How does a small protein grip an exposed sheet on which greasy side chains sit among charged ones? It must cover the nonpolar atoms while compensating any polar group it takes away from water. That is the problem posed by this site on an oxidoreductase molybdopterin-binding domain-containing protein from Actinomycetes.

Target sequence: MVAVTTVGQVVGPLQPVALLAPRKVSDGPLKVPINRTATQAGTTKSAVASSWRLMVMGPNPYDLDRSALEALPSVERHFPIACVEGWSVGALWRGPLLVDVLRKAGVHITADSRVRVKSLEREGAYNSSIVEGGQLPKAILATHLNGTRLTVDHGFPVRLIAPDRAGVLNTKWLESVQVI

Starting minibinder, 66 residues: GEYSRVKYNKKGYKKFVKRIKKNAKDEEKEEEIKDIEKRIFKALDRGDSEELVDALLELRRLIRKD

The two are predicted to dock like this:
């Protein structure tokens, strides 16, 4: 696990494994590493489909197309994203708070709430993840990175971004969110 | 797994399922849609939140031809 700082440096006790093998800086247009492309995940067509919707589960379920999602009240947060080489890249993410989206479905969020997010990716080991504890109130459904809409390889149309988690747990290409 | 204590609005879920089905035109899919709907409402009645979302996503994929 990488301890995240707002200045994009890895500090403190999180040095050992993450510093073993430098990798070149991202070949993505937003200068943030791409560890698993949409082609590798099999999400290239589904991510850009005009029929894409984010399914929001709760007592009163609803879905959001891309324009509705981008129209929600949003926040901007600096959350570094961990690189394989053990350093992090500072990144500005924009999107609605996950808890606000869930509350609109009638969900009552408590300190013990656990939220599963699921990707369009069918078979990957990281095609879902759980947000809980202190990460949950800070988690966003990011639609923009460094002022620009996500590329498909960075998780278009929407990805989970929350602090203090490995990059593979910032699940890309989301299709549903639910309290479990 | 463990079942959710969330109190689901069944009328709301019926409307939600109807909206998902709106573009289903193919009689060949009618039985698949009926089977998935049974899974959805069984999951809803017993509070099985993971099966509920899985069945709803499967219904949407069937219609979108994913």

Nothing here has been measured; every structure and outcome comes from a computational prediction.

The binder's first and third helices lie over the target's Met55 and Met57, while its N-terminal loop follows the target's Gly58 to Asn60. Each mutant is made from, and compared with, the best design so far, called the baseline.

## Mutant 1

Problem: Is predicted binding preserved, improved, or reduced following R61S?

Solution: Reduced. The binder's Arg61, on helix 3, forms a salt bridge with the target's Glu175, though it also sits near the target's like-charged Arg122. Serine keeps no steady contact, which suggests that the bridge is worth more than the repulsion costs.

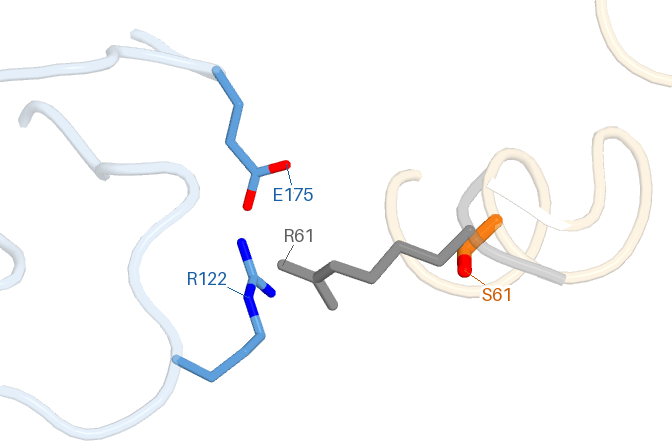
R61S, with the old side chain in gray, the new one in orange, and the target's Arg122 and Glu175 in blue. These views use one predicted model apiece and draw its polar contacts as dashes; a bond that most other predictions lack is treated as absent in the text.

## Mutant 2

Problem: So if we introduce L56R, does predicted binding go down?

Solution: Yes, it drops sharply. The binder's Leu56, on helix 3, rests against both target methionines. With arginine there, the binder cannot be placed reliably, probably because a charge fares badly on this nonpolar patch.

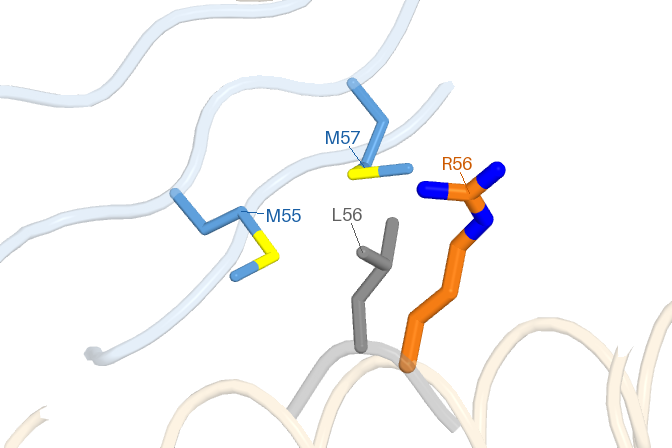
L56R overlaid on the baseline pose, beside the target's Met55 and Met57.

## Mutant 3

Problem: Suppose Y8F+S49D+R64A were present. Would we expect a poorer binder?

Solution: Yes, a far poorer one is predicted, with no dependable binding mode. In the baseline, the binder's Tyr8 and Arg64 lean on the target's Gly58 and Ser51 respectively, and its Ser49 backbone hydrogen-bonds to the target's Gln178. Three separate contact points change at once, so none can be singled out.

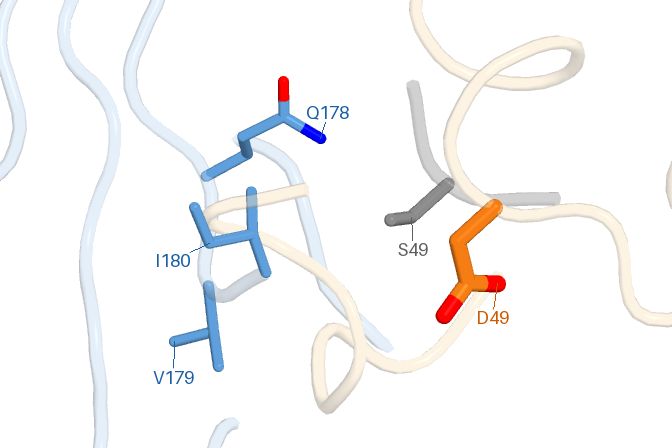
S49D overlaid on the baseline pose, near the target's Gln178, Val179 and Ile180.

## Mutant 4

Problem: Is it correct to say that Y8F+G12Q+L52K outperforms the baseline in modelled binding?

Solution: Incorrect; it underperforms badly, and its placement is uncertain. The binder's Leu52 ordinarily covers the target's Met57, an unpromising partner for lysine. Glutamine may also crowd the target's Pro61, which the binder's Gly12 only grazes, and Y8F removes a hydroxyl. Any of these could contribute.

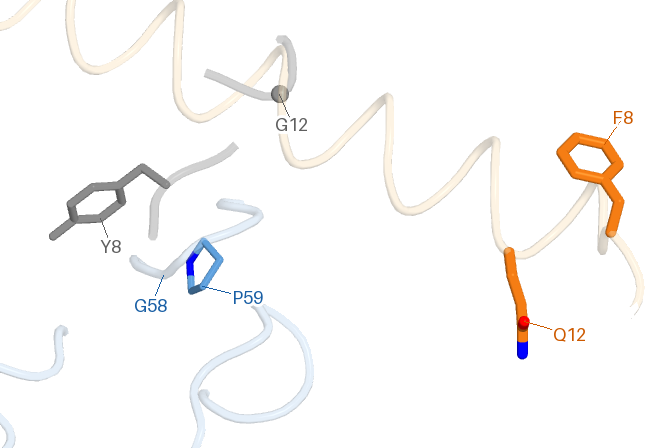
Y8F+G12Q overlaid on the baseline pose, with the target's Gly58 and Pro59.

## Mutant 5

Problem: Does N9R+Y13F+I20V preserve, improve, or reduce predicted binding?

Solution: It reduces it greatly, leaving no convincing complex. The binder's Asn9 normally hydrogen-bonds to the target's Pro59 and Asn60, its Tyr13 to the target's Gly58 backbone, and its Ile20 brushes the target's Met55. Disturbing those hydrogen bonds is a plausible cause, though the substitutions are not separated.

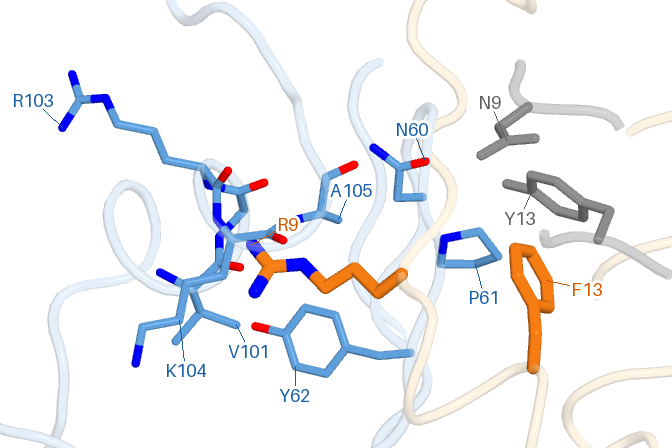
N9R+Y13F overlaid on the baseline pose, with target residues including Asn60, Pro61 and Tyr62.

## Mutant 6

Problem: If we introduce V6S+F16E+L57F, does computed binding go down?

Solution: Yes, steeply, and no reliable pose emerges. All three binder positions supply nonpolar packing: Val6 on the target's Pro59, Phe16 and Leu57 around its Met55. Two become polar and the third grows bulkier, so lost packing and crowding are both possible.

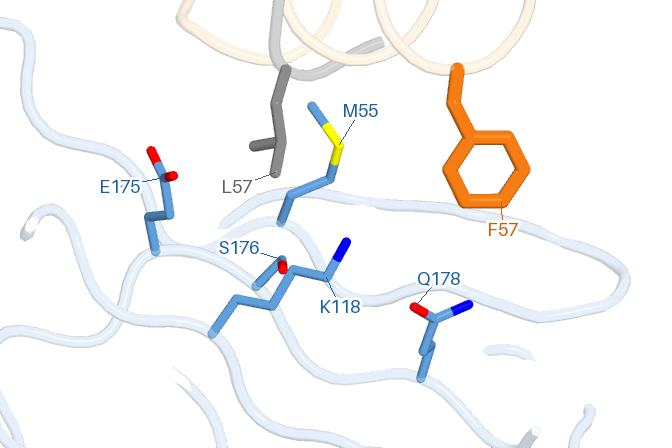
L57F overlaid on the baseline pose, among target residues including Met55, Glu175 and Ser176.

## Mutant 7

Problem: Suppose the binder carried F16Y+E50L+L56K. Would its predicted binding be poorer?

Solution: Yes, much poorer, with no settled placement. Besides adding a hydroxyl at binder position 16, this mutant removes Glu50's salt bridge to the target's Arg116 and points lysine at the target's methionines. The lysine recalls L56R, but resemblance alone cannot assign blame.

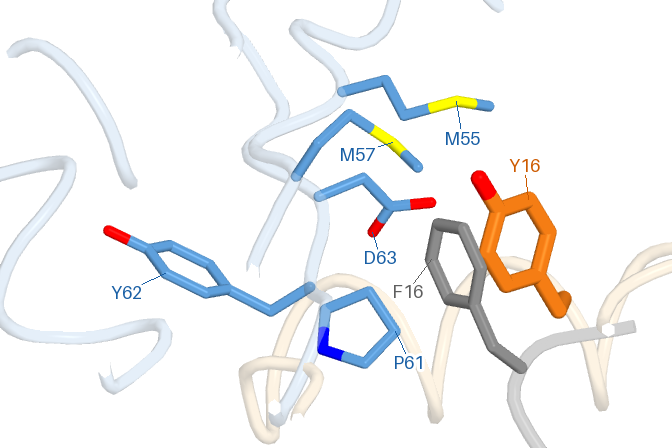
F16Y overlaid on the baseline pose, with target residues including Met55, Pro61 and Asp63.

## Mutant 8

Problem: Is it correct that F16W is predicted to outperform the baseline?

Solution: Incorrect; it underperforms. The binder's Phe16, on helix 1, lies across the target's Met55, Pro61, Tyr62 and Asp63. Tryptophan keeps these, reaches the target's Met57 and hydrogen-bonds to Asp63, while the binder's Arg64 gains a bond to the target's Ser51 backbone. These contacts do not explain the loss.

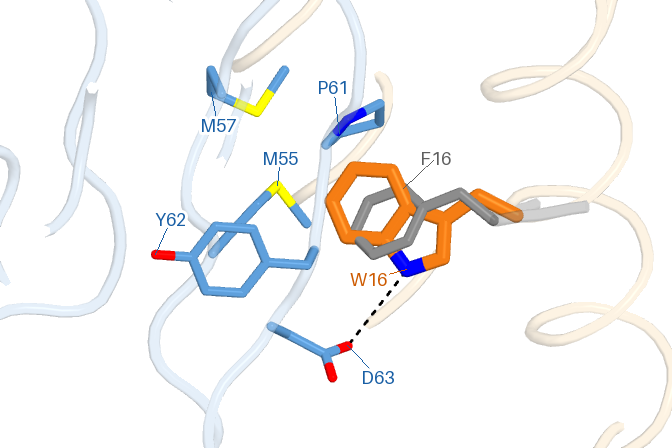
F16W against the target's Met55, Met57, Pro61, Tyr62 and Asp63.

## Mutant 9

Problem: Is modelled binding preserved, improved, or reduced following R60K?

Solution: Reduced. The binder's Arg60, on helix 3, hydrogen-bonds to the target backbone at Arg53 and Glu175 and lies against the target's Arg53 and Met55. Lysine exchanges all this for a salt bridge with the target's Asp63. Keeping the charge apparently does not replace the packing and backbone bonds.

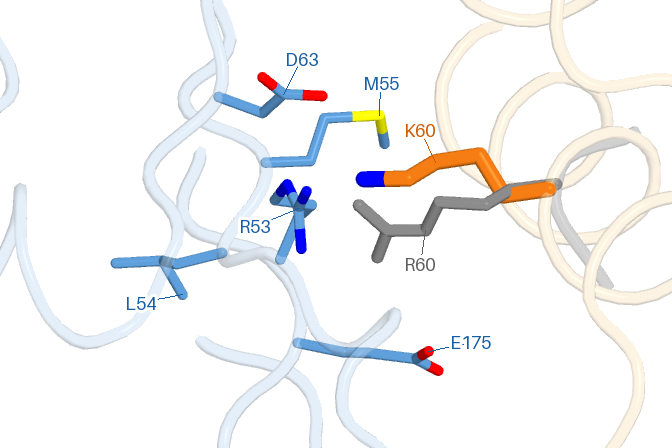
R60K with target residues including Arg53, Met55, Asp63 and Glu175.

## Mutant 10

Problem: So if we introduce F16Y alone, does predicted binding go down?

Solution: No, it goes up, and F16Y joins the baseline. Tyrosine preserves the ring's packing and adds a hydrogen bond to the target's Asp63; the binder's Arg64 also bonds to the target's Ser51 backbone. Tryptophan makes those bonds too, so tyrosine's advantage may lie in making them with a smaller ring. Mutant 7's loss now points toward its other substitutions.

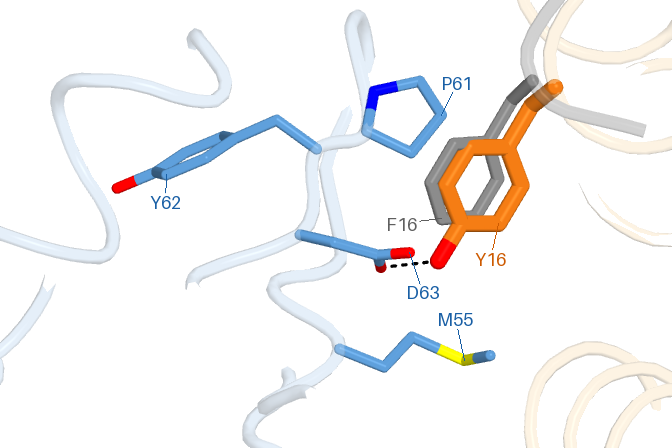
F16Y against the target's Met55, Pro61, Tyr62 and Asp63.

## Mutant 11

Problem: Suppose Y13F+V53I+R61I were present. Would the modelled binder be poorer?

Solution: Yes, far poorer. The binder's Ile53 touches more than valine does, adding the target's Met55 and Ser176. However, its Phe13 cannot hydrogen-bond to the target's Gly58, its Ile61 gives up the bridge to the target's Glu175, and its Arg64 loses the bond to the target's Ser51. The polar losses may outweigh the added packing, although isoleucine itself could fit poorly.

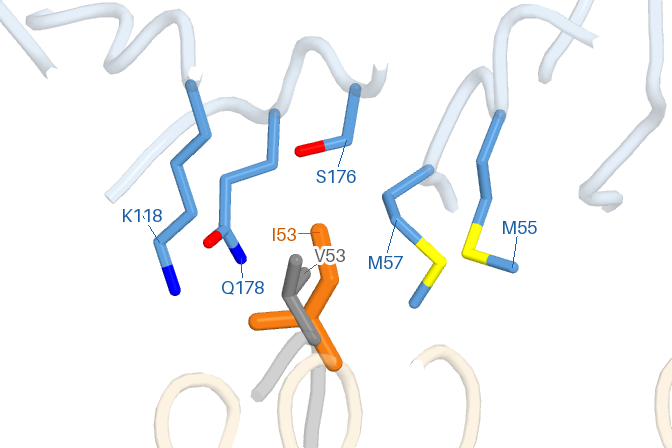
V53I among target residues including Met55, Met57, Ser176 and Gln178.

## Mutant 12

Problem: Can we say that N9K+L57R+R60F outperforms the baseline in predicted binding?

Solution: No; it falls far short and finds no trustworthy pose. It removes the side-chain hydrogen bonds of the binder's Asn9 and Arg60, and replaces Leu57 with a positive charge beside the target's Met55. Each is a credible liability.

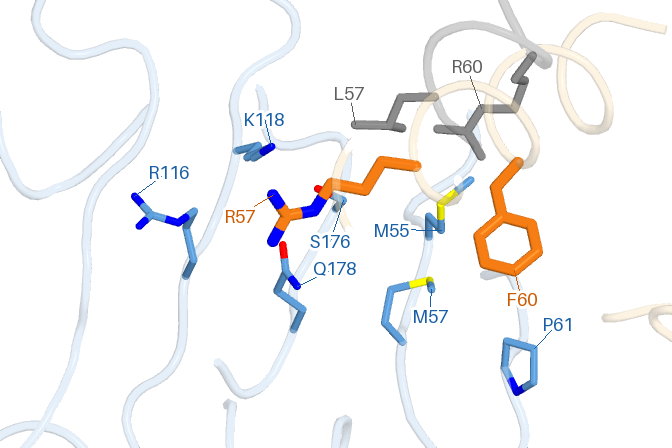
L57R+R60F overlaid on the baseline pose, with target residues including Met55, Met57 and Lys118.

## Mutant 13

Problem: Following L56R+L57K+R61Y, is computed binding preserved, improved, or reduced?

Solution: Greatly reduced, with the binder's position unresolved. Both helix 3 leucines that cover the target's Met55 become charged, and the bridge to its Glu175 is removed. L56R is damaging alone in the starting design, so it might suffice here.

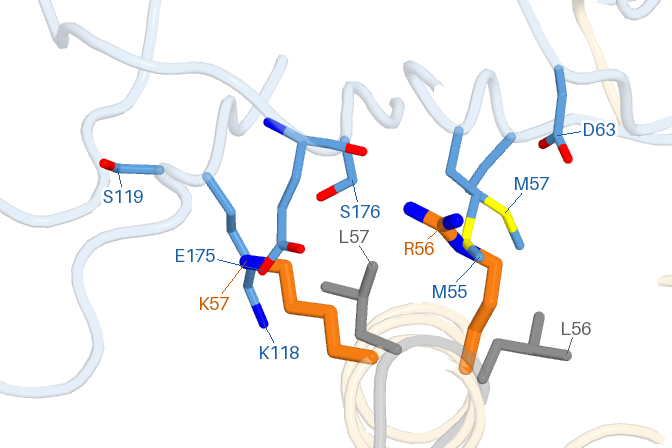
L56R+L57K overlaid on the baseline pose, with target residues including Met55, Met57 and Glu175.

## Mutant 14

Problem: If we introduce L57E, does predicted binding go down?

Solution: Yes, a long way. The binder's Glu57 gains a salt bridge to the target's Lys118 and a hydrogen bond to its Ser176. But it abandons leucine's contact with the target's Met55 and approaches its negative Glu175. Lost nonpolar cover and repulsion probably cost more than the new bonds return.

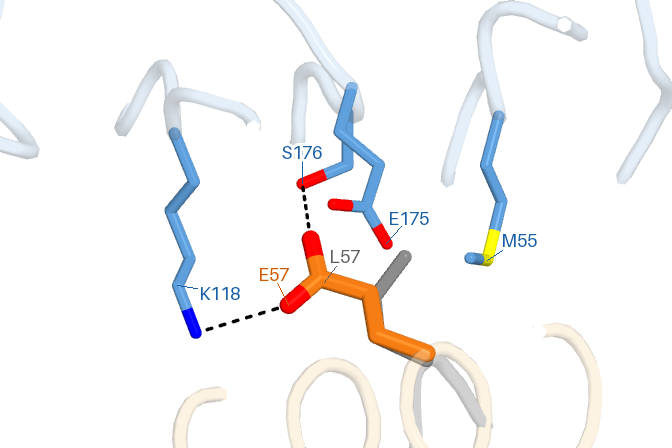
L57E with the target's Met55, Lys118, Glu175 and Ser176.

## Mutant 15

Problem: Suppose we make V53S+L56K+L57H. Would we expect a poorer binder?

Solution: Yes, the prediction is much poorer, without a clear docking arrangement. The binder's Val53, Leu56 and Leu57 form a nonpolar face of helix 3 over the target's methionines. Making all three more polar presumably removes much of the benefit of burying that face.

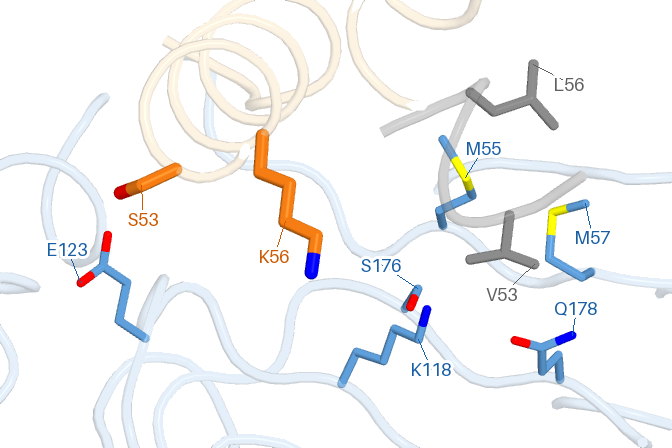
V53S+L56K overlaid on the baseline pose, with target residues including Met55, Met57 and Gln178.

## Mutant 16

Problem: Is it correct to say that S4I+R60M+R64Y outperforms the baseline in predicted binding?

Solution: Correct; it does, and all three substitutions are carried forward. The binder's Met60 gives up arginine's polar bonds but lies against the target's Arg53, Met55 and Asp63, packing that lysine does not supply. Its Tyr64 rests on the target's Arg53 and bonds through its own backbone to the target's Ser51. Its Ile4 just reaches the target's Gln178, whereas serine has no steady contact.

Elsewhere, the binder's Glu2 gains salt bridges to the target's Arg114 and Arg116 and touches its Ile180, while the binder's Tyr13 and Arg61 stop packing against the target's Met57 and Arg122 respectively. The credit belongs to the combination.

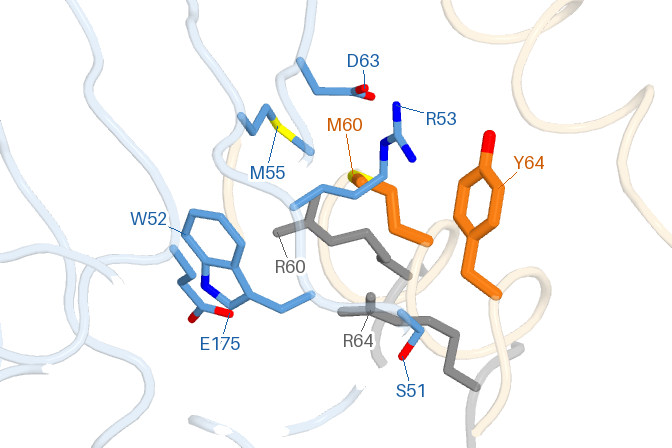
R60M+R64Y with target residues including Ser51, Arg53, Met55 and Asp63.

## Mutant 17

Problem: Is predicted binding preserved, improved, or reduced following G12L?

Solution: Severely reduced, and the complex becomes ill defined. The binder's Gly12, on helix 1, only skims the target's Asn60 and Pro61. Having no side chain probably lets the helix approach a loop that leucine would run into.

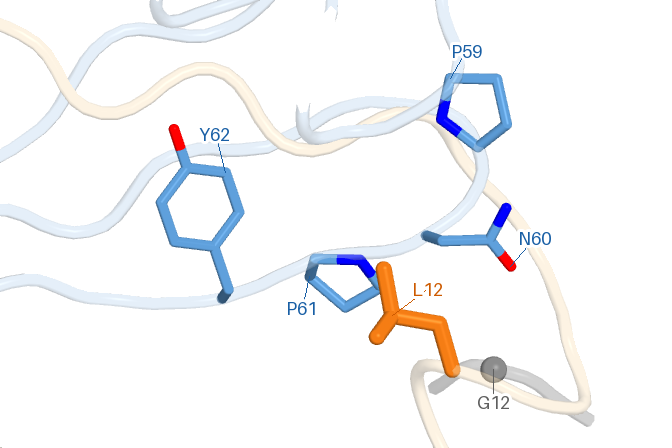
G12L overlaid on the baseline pose, beside the target's Pro59, Asn60, Pro61 and Tyr62.

## What this target wants

The best design is that of mutant 16, carrying S4I+F16Y+R60M+R64Y. It is predicted to bind far better than the start, with a confidently modelled interface.

Final sequence: GEYIRVKYNKKGYKKYVKRIKKNAKDEEKEEEIKDIEKRIFKALDRGDSEELVDALLELMRLIYKD

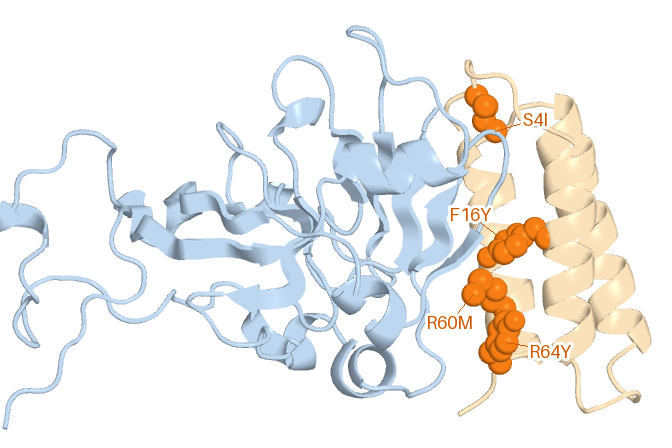
The final complex, with the target pale blue, the binder pale orange and the substituted side chains as orange spheres.

The predictions favor a nonpolar center, with binder Leu52, Val53, Leu56 and Leu57 covering the target's Met55 and Met57. Beside it, they prefer tyrosine to phenylalanine or tryptophan at binder position 16, where it packs and bonds to the target's Asp63. The binder's Met60 and Tyr64 pack against the target's Arg53, though they are supported only as a set with Ile4.

Around the rim, the favored design pairs binder Glu2, Glu50 and Asp54 with the target's basic residues, and binder Arg61 with the target's Glu175. It also keeps binder Asn9 and Tyr13 hydrogen-bonded to the target's Gly58 to Asn60 loop, though neither is tested alone. In the binder, the predictions argue against charge at positions 56 and 57, bulk at 12, lysine at 60, and giving up the salt bridge at 61.